Side-chain variants of an antibody Fv against zebrafish SUMO1

The target was small ubiquitin-related modifier 1 (SUMO1) from Danio rerio, whose residues carry no prefix here: MSDTETKPSSDGGEKKDGEYIKLKVIGQDNSEIHFKVKMTTHLKKLKESYSQRQGVPVNSLRFLFEGQRITDNLTPKELGMEDEDVIEVYQEQTGG

The starting Fv, numbered sequentially along its heavy (H:) and light (L:) chains, was: VH: QVQLQQSGPRLVRPSQTLSLTCAISGDSITSEYLFWSWIRQSPSRGLEWLGRTLVYKRQKNYYAVSVKSRITVNPDTSRNQFTLQLNSVTPEDTALYYCARQLYERGTSLYFDYWGQGTLVTVSS VL: QSALTQPASVSGSPGQSITISCTGTSSDVGRYDDVSWYQQHPDKAPKVLLYDDSKRASGVSSRFSGSKSGNTASLTISGLQAEDQADYHCSSFLLPERNVFGGGTKLTVL

Predicted structure:
């Protein structure tokens, strides 16, 4: 079984489940805060840490990756995130 | 004005590969904040998202689980177009196929804002 | 079976308001979020009406409005007109590989 887990391309930025990646969290003021997270860890703590540093409740913010809302139980792996990916943060908007 | 123009055969035999092309005008396939999707519609299953590609920065492809083993979506940046290839088709793949631009604006989630004209593909002997 | 359930049909008279529902199941892990709505006339491609539950796409009449409560998104069409007779589809993302559409709702204007 020569390489069900080995790819011919060893040049990729693909991360294994237990590895850390750096995520850039960018607010509406264009400030950046960087987080290192495991590919399999829920993003709840990242959201809470960012909200704490901004001095606002976490539920007043929404966190987006490529148009996908980041709910507490989503992981970088489920969202298809890679190292250096960007999370955009906005004020939470109520439906109409 | 953004326009999506579809082309490809309308009749495909079972076990063959369905191949469709979507040409983009008024926008670039490499634009930030844009995914390029294929969607099909049949009376029995309604609208069904098949897959999408993101070209900006680095190519990322996402495919619906139901077709993941048979589907490829390929961007062609030099021609500003993208293709659908669906292998090993059966009569159940008979449907009206659409390409669509899938956009998010700053602070929004993804939605399909421009659609191609549709291509009815019949899979039959 | 779609992860988003819509009524198969609804009807109303000119000038009335109608509401079309789009309900996700409580058993879906990751629960759908941020619903978009599309109008489709016969033999035409779908056209986006709303995104992010309630935001109107460019050029869409204010007669179309949206809301979401719990697992149910709603499209409301006020002041029904004959040209509103069409199929209506909701859509949402559960995960990057789970972009789903509701089964569609046929609106008849009587």
């Amino acid at each position: 079984m020569s390489d069900t887990e080995t790819k011919p391309s060893s040049d990729g930025g693909e991360k294994k489940d237990g590895e850390y990646i750096k995520l850039k969290v960018i607010g509406q003021d264009n400030s950046e805060i960087h987080f290192k997270v495991k590919m399999t860890t829920h993003l709840k703590k990242l959201k809470e840490s960012y909200s704490q540093r901004q001095g606002v409740p976490v539920n007043s913010l929404r966190f987006l990756f490529e148009g996908q809302r980041i709910t507490d139980n989503l992981t970088p792996k489920e969202l298809g995130m890679e190292d250096e990916d960007v999370i955009e943060v906005y004020q939470e908007q109520t439906g109409g | 004005q953004v326009q999506l123009q579809q082309s490809g055969p309308r009749l495909v035999r079972p076990s063959q590969t369905l191949s469709l092309t979507c040409a983009i005008s008024g926008d670039s396939i490499t634009s930030e904040y844009l995914f390029w999707s294929w969607i099909r519609q049949s009376p029995s299953r309604g609208l069904e998202w098949l897959g999408r590609t993101l070209v900006y920065k680095r190519q990322k492809n996402y495919y619906a689980v139901s077709v993941k083993s048979r589907i490829t979506v390929n961007p062609d940046t030099s021609r500003n177009q993208f293709t659908l290839q669906l292998n090993s088709v059966t009569p159940e793949d008979t449907a009206l196929y659409y390409c669509a631009r899938q956009l998010y604006e700053r602070g929004t989630s993804l939605y399909f804002d421009y659609w191609g004209q549709g291509t009815l593909v019949t899979v039959s002997s | 079976q779609s992860a988003l359930t819509q009524p198969a049909s609804v009807s109303g008279s000119p000038g009335q308001s109608i509401t079309i529902s789009c309900t996700g199941t409580s058993s879906d892990v990751g629960r759908y979020d941020d619903v978009s709505w599309y109008q489709q006339h016969p033999d035409k491609a779908p056209k986006v009406l709303l995104y992010d539950d309630s935001k109107r796409a460019s050029g869409v009449s204010s007669r179309f409005s949206g809301s979401k409560s719990g697992n149910t998104a709603s499209l409301t069409i006020s002041g029904l007109q004959a040209e509103d007779q069409a199929d209506y589809h909701c859509s949402s993302f559960l995960l990057p590989e789970r972009n789903v559409f509701g089964g569609g709702t046929k609106l008849t204007v009587l």

Every structure and every effect on binding described here came from computation, and none was measured in an experiment.

The first mutant, H:Y33->R in CDR-H1, was predicted to bind far better than the start and became the baseline. Tyrosine had only grazed E88, on a target strand, whereas arginine formed a salt bridge with it. A long, positive side chain probably suited this carboxylate better than a neutral ring.

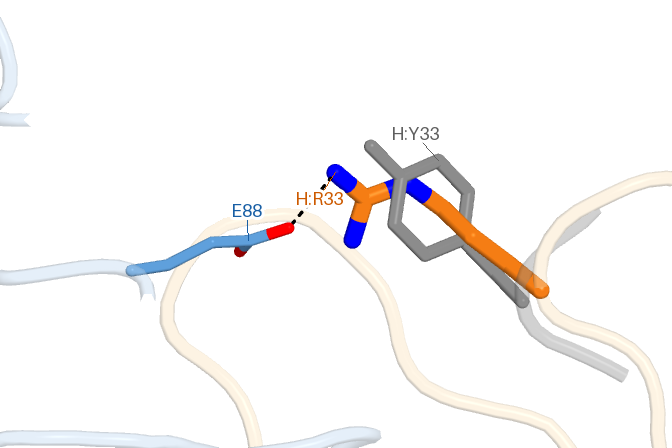
H:Y33->R beside E88, with the old side chain in gray, the new one in orange and the target in blue. Throughout, dashed lines are the polar contacts of just the one model drawn; some don't hold up in repeat predictions, and the text doesn't count them.

Combining H:S109->D in CDR-H3, L:D33->S in CDR-L1 and L:E97->L in CDR-L3 gave a mutant that scored below the baseline. In a shifted pose, H:D109 gained a salt bridge to R69 while L:S33 gave one up, and L:L97 settled against Q68, L74 and L79. The H:K60 bridge to D85 and the framework H:Y62 hydrogen bond to E66 were lost. The added contacts apparently did not repay the losses.

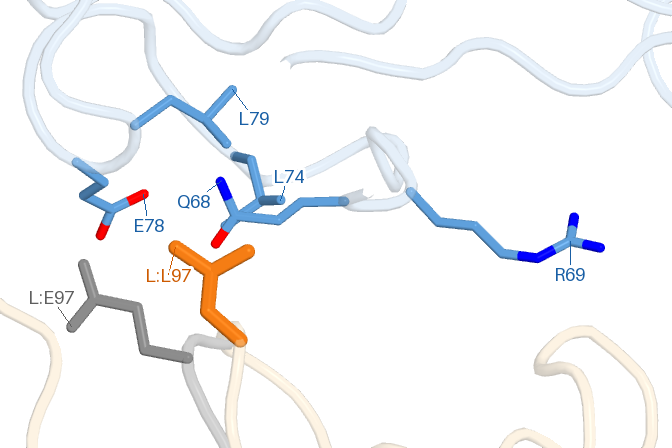
L:E97->L near Q68, L74 and L79, with the old binder superimposed on the new pose.

With H:R106->V in CDR-H3 and L:F93->L in CDR-L3, predicted binding was much weaker. Valine still lay against Y90 and leucine against Q68, as their predecessors had. The smaller side chains may have covered these partners less fully, but the contacts did not explain so large a drop.

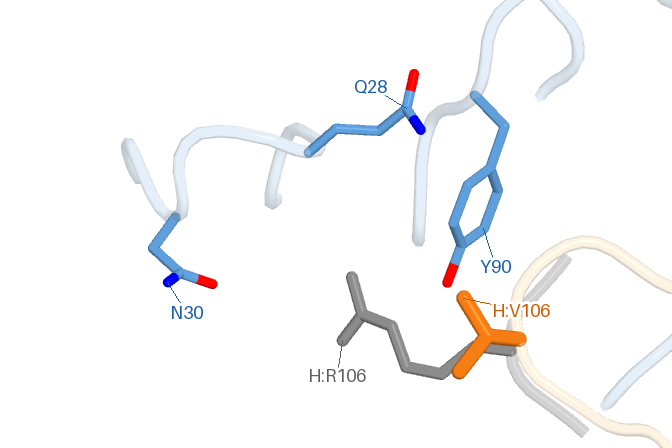
H:R106->V with Y90, Q28 and N30.

A mutant carrying H:R58->H in CDR-H2, H:S109->D and L:E97->R was far inferior by the score. H:R58 had bridged the acidic loop residues E82 and D85, while histidine merely brushed E82. The pose moved, H:D109 made only glancing contacts, and L:R97 hydrogen-bonded to Q68 and the backbone of F65 and E66. Putting a shorter, mostly neutral residue opposite the acids was a plausible cause, although that swap was not tested alone.

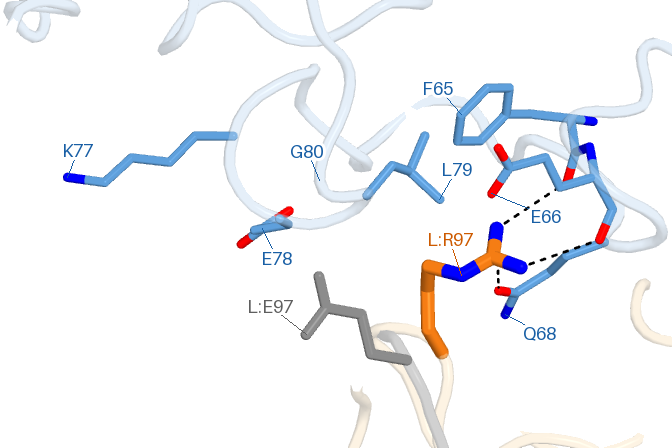
L:E97->R among F65, E66, Q68 and L79.

On its own, L:D33->N scored far below the baseline. The neutral amide traded the salt bridge with R69 for a hydrogen bond to the backbone of target Q93. The backbone pairing of H:L110 with G67 also disappeared, as did the H:Y62 bond to E66. Since asparagine is close to aspartate in size, the charge probably helped to seat this baseline on the target loop.

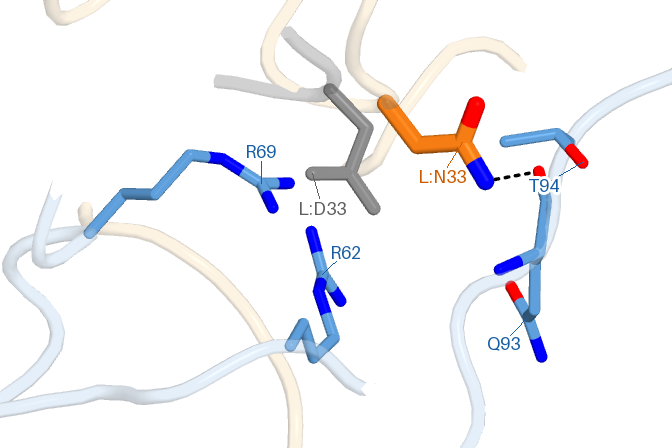
L:D33->N with target residues R62, R69 and Q93.

The single swap H:G107->Q in CDR-H3 was expected to hurt binding. The backbone hydrogen bonds to R62 and Y90 persisted, and the new side chain rested against Y90, so the contacts offered no clear reason. Glycine may have allowed a backbone shape that was strained in glutamine.

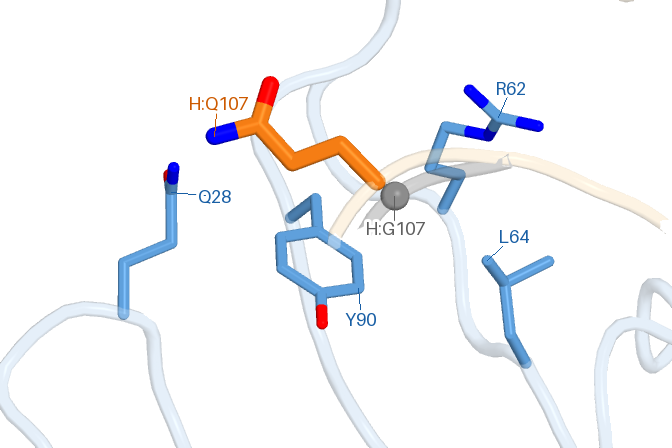
H:G107->Q near R62, L64 and Y90.

Pairing H:L54->K in CDR-H2 with L:F93->Q proved superior by the score, and both swaps entered the baseline. Leucine had scarcely reached E66, whereas lysine lay along it and formed a salt bridge, although H:Y62 lost its bond to that glutamate. Where phenylalanine had simply leaned on Q68, L:Q93 hydrogen-bonded to it through both backbone and side chain. Each swap gave a polar loop residue a complementary partner, and either could have supplied the gain.

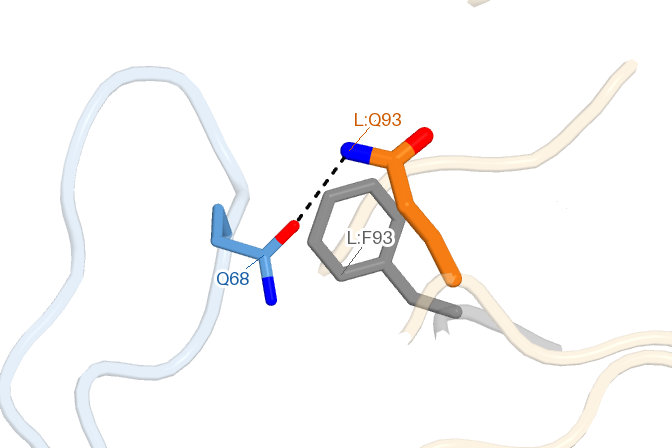
L:F93->Q beside Q68.

The next mutant combined H:K60->W in CDR-H2, H:T108->Y in CDR-H3 and L:V29->N in CDR-L1, and was predicted to bind far worse. Tryptophan exchanged the lysine's salt bridges to E66 and D85 for contact with G80, and the binder repositioned. H:Y108 remained at the fringe of the interface, and L:N29, like the valine, had no lasting partner. Loss of a positive charge amid acidic residues seemed the likeliest explanation.

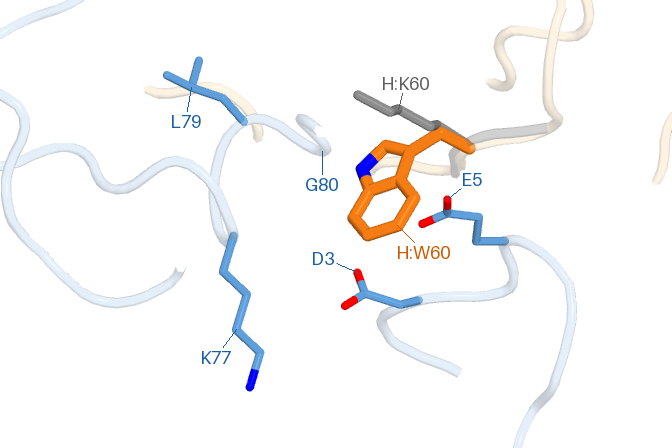
H:K60->W near L79 and G80, with the old binder overlaid on the new pose.

The adjacent CDR-L3 swaps L:Q93->N and L:L94->S weakened predicted binding. Asparagine retained the backbone hydrogen bond to Q68 but not the side-chain one, perhaps for lack of reach, and serine lost the backbone bond that L:L94 had made to Q68. L:P96 also drew away from Q68 and L79, suggesting a general loosening of the loop.

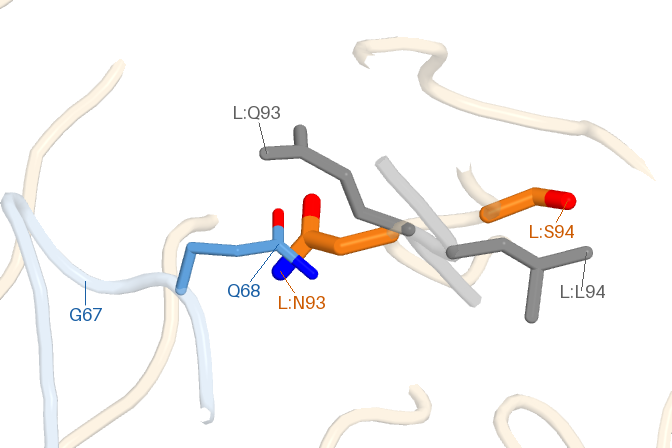
L:Q93->N and L:L94->S beside G67 and Q68.

H:S109->T alone left predicted binding essentially unchanged and was not kept. Serine had skimmed R62 and G67. With its extra methyl group, threonine also came near L64 and R69, but it engaged none of them firmly.

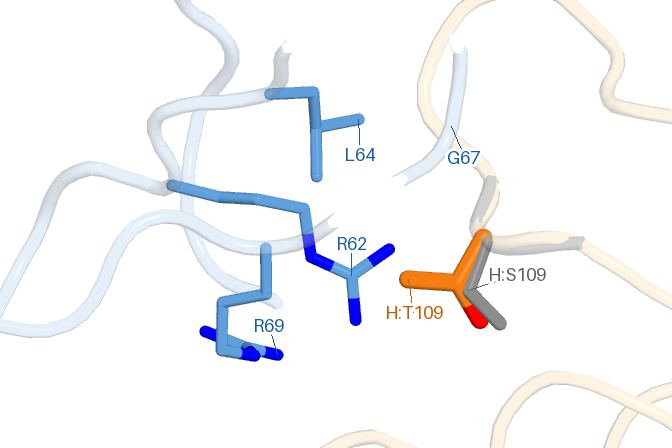
H:S109->T with R62, L64, G67 and R69.

When H:S109->T was joined by L:R31->G in CDR-L1 and L:N99->D in CDR-L3, the mutant scored above the baseline and replaced it. Threonine again made only slight contacts, and neither light-chain position held the target before or after. The pose adjusted, L:P96 moved from Q68 to L74, and L:Q93 lost a hydrogen bond to Q68. These contacts did not account for the gain. Because threonine alone had been neutral, an indirect effect of the light-chain swaps on loop shape or charge was plausible.

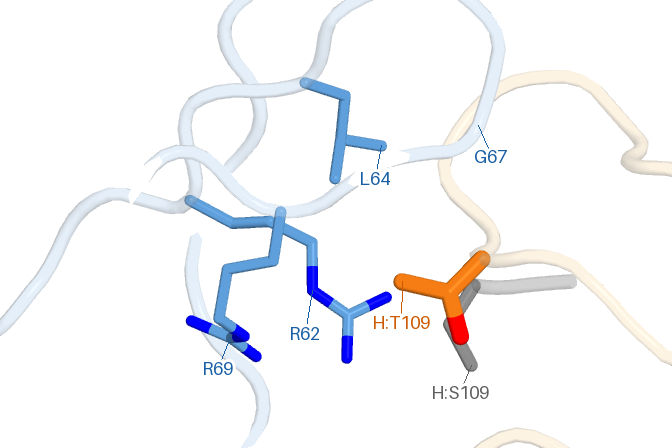
H:S109->T in the triple mutant, near R62, L64, G67 and R69.

Together, H:Y104->A in CDR-H3, L:D33->E and L:E97->R were inferior by the score. The tyrosine had covered E66 and G67, while alanine hardly reached G67. In the altered pose, L:E33 made a salt bridge to R69, which L:D33 by now only lay against, and L:R97 met Q68 and L79. However, the hydrogen bonds from H:G107 to Y90 and from H:Y62 to the L79 backbone broke. Removing the ring may have cost more than the new contacts returned.

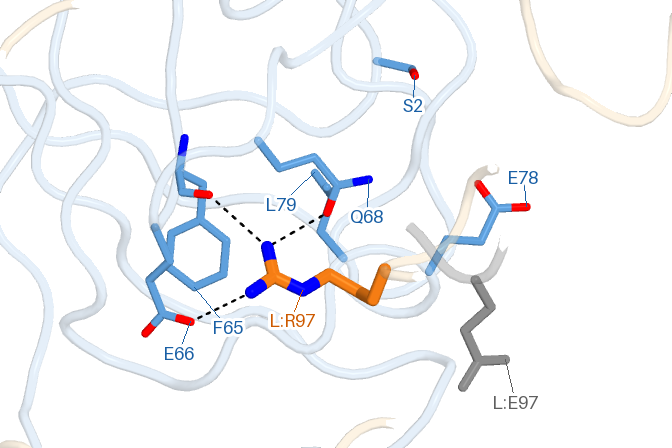
L:E97->R near E66, Q68, E78 and L79.

The reversion H:R33->Y scored about level with the baseline, and arginine was retained. The salt bridge to E88 vanished, and tyrosine found no stable partner. Given the large effect of the opposite swap earlier, the value of this bridge apparently depended on the surrounding sequence and pose.

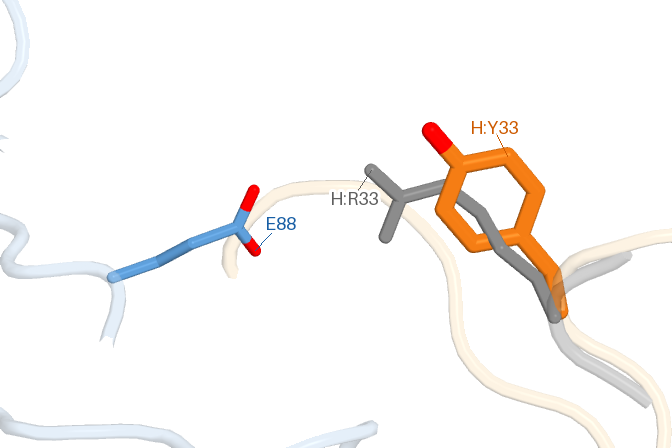
H:R33->Y beside E88.

Predicted binding was weaker with H:F35->Q in CDR-H1 and L:E97->L. Both residues at H:35 made only faint contact with E66. Leucine again nestled against Q68, L74 and L79, but the pose changed, L:P96 left L74 and E78, and H:K60 lost its hydrogen bond to the G80 backbone. The leucine may have competed with the proline for the same surface, though loss of the phenylalanine could also have mattered.

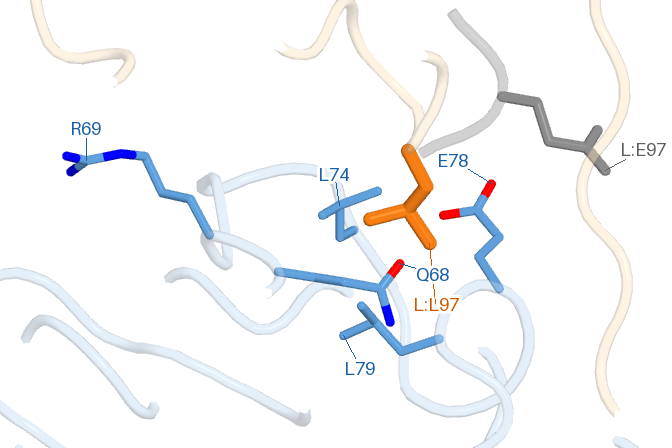
L:E97->L with Q68, L74, E78 and L79, the old binder being aligned to the new pose.

A mutant with L:D33->M and L:D34->P in CDR-L1 and L:L95->T in CDR-L3 was predicted to bind about as well as the baseline, which stayed in place. Methionine lay across R69 and T71, and proline touched R69 but surrendered the aspartate's salt bridges to R62 and R69. Threonine, like leucine, only brushed L74. Nonpolar contact along the arginine may have offset the missing charges.

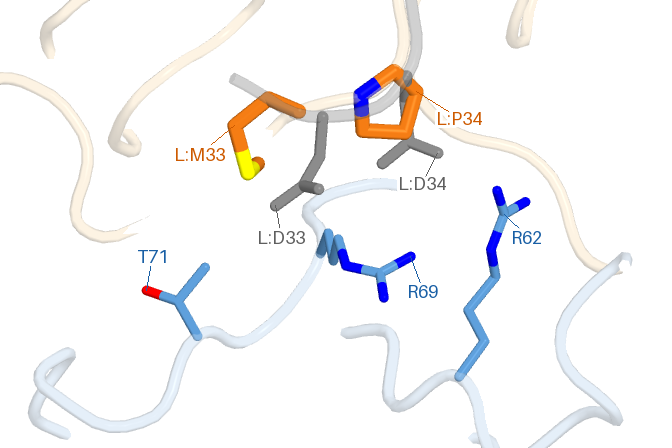
L:D33->M and L:D34->P with R62, R69 and T71.

H:Y104->R with L:D52->W in CDR-L2 scored far below the baseline. Arginine preserved contact with E66 and G67 and added a salt bridge to E88, while tryptophan lay against R62 and target Q93 at the cost of the bridge to R62. The binder shifted, gaining a bridge from H:K57 to D85 but losing hydrogen bonds to Y90 and the backbones of L79 and G80. Either swap could have pulled it out of register.

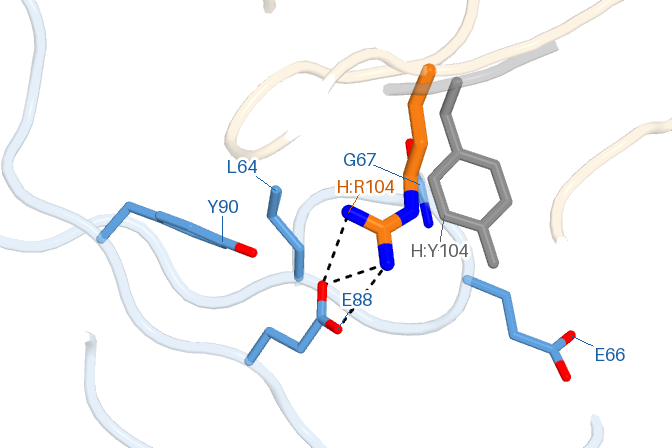
H:Y104->R among E66, G67, E88 and Y90.

The best design overall carried H:Y33->R, H:L54->K, H:S109->T, L:R31->G, L:F93->Q and L:N99->D. It was predicted to bind far better than the start, with a confidently modelled interface.

Its sequence was: VH: QVQLQQSGPRLVRPSQTLSLTCAISGDSITSERLFWSWIRQSPSRGLEWLGRTKVYKRQKNYYAVSVKSRITVNPDTSRNQFTLQLNSVTPEDTALYYCARQLYERGTTLYFDYWGQGTLVTVSS VL: QSALTQPASVSGSPGQSITISCTGTSSDVGGYDDVSWYQQHPDKAPKVLLYDDSKRASGVSSRFSGSKSGNTASLTISGLQAEDQADYHCSSQLLPERDVFGGGTKLTVL

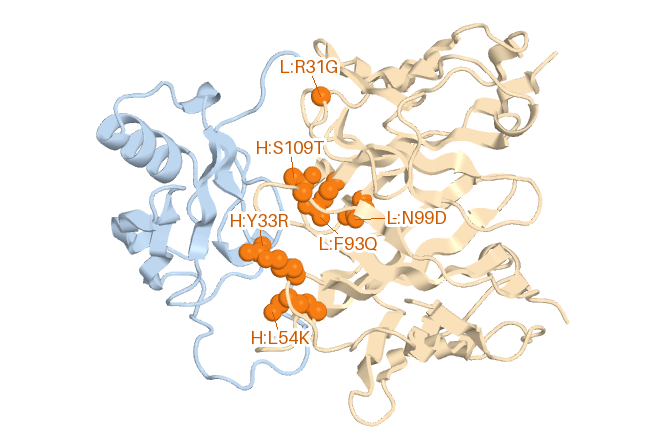
The final complex, with the target in pale blue, the binder in pale orange and side chains that differ from the start as orange spheres.

Against this target, the predictions favored long, positive heavy-chain residues facing the acidic surface: H:K54 at E66, H:R58 at E82 and D85, and H:K60 near G80, with H:R33 at E88 helping in one setting but dispensable in another. In CDR-H3 they favored keeping aromatic H:Y104 over E66 and G67, glycine at H:107, and the backbone hydrogen bonds to R62, G67 and Y90. On the light chain, the preferred design set aspartates at L:33, L:34 and L:52 opposite R62 and R69, glutamine at L:93 near Q68, and L:P96 against L74 and the helical E78 and L79. Methionine and proline at L:33 and L:34 were tolerated together.

The predictions argued against asparagine at L:33 and glutamine at H:107, each tested alone. Less directly, they disfavored removing the CDR-H2 charges, shortening H:106 or L:93, and placing aspartate at H:109, tryptophan at L:52, or leucine or arginine at L:97, all tested only in combinations. Added contacts often failed to help when established hydrogen bonds and salt bridges were lost in exchange.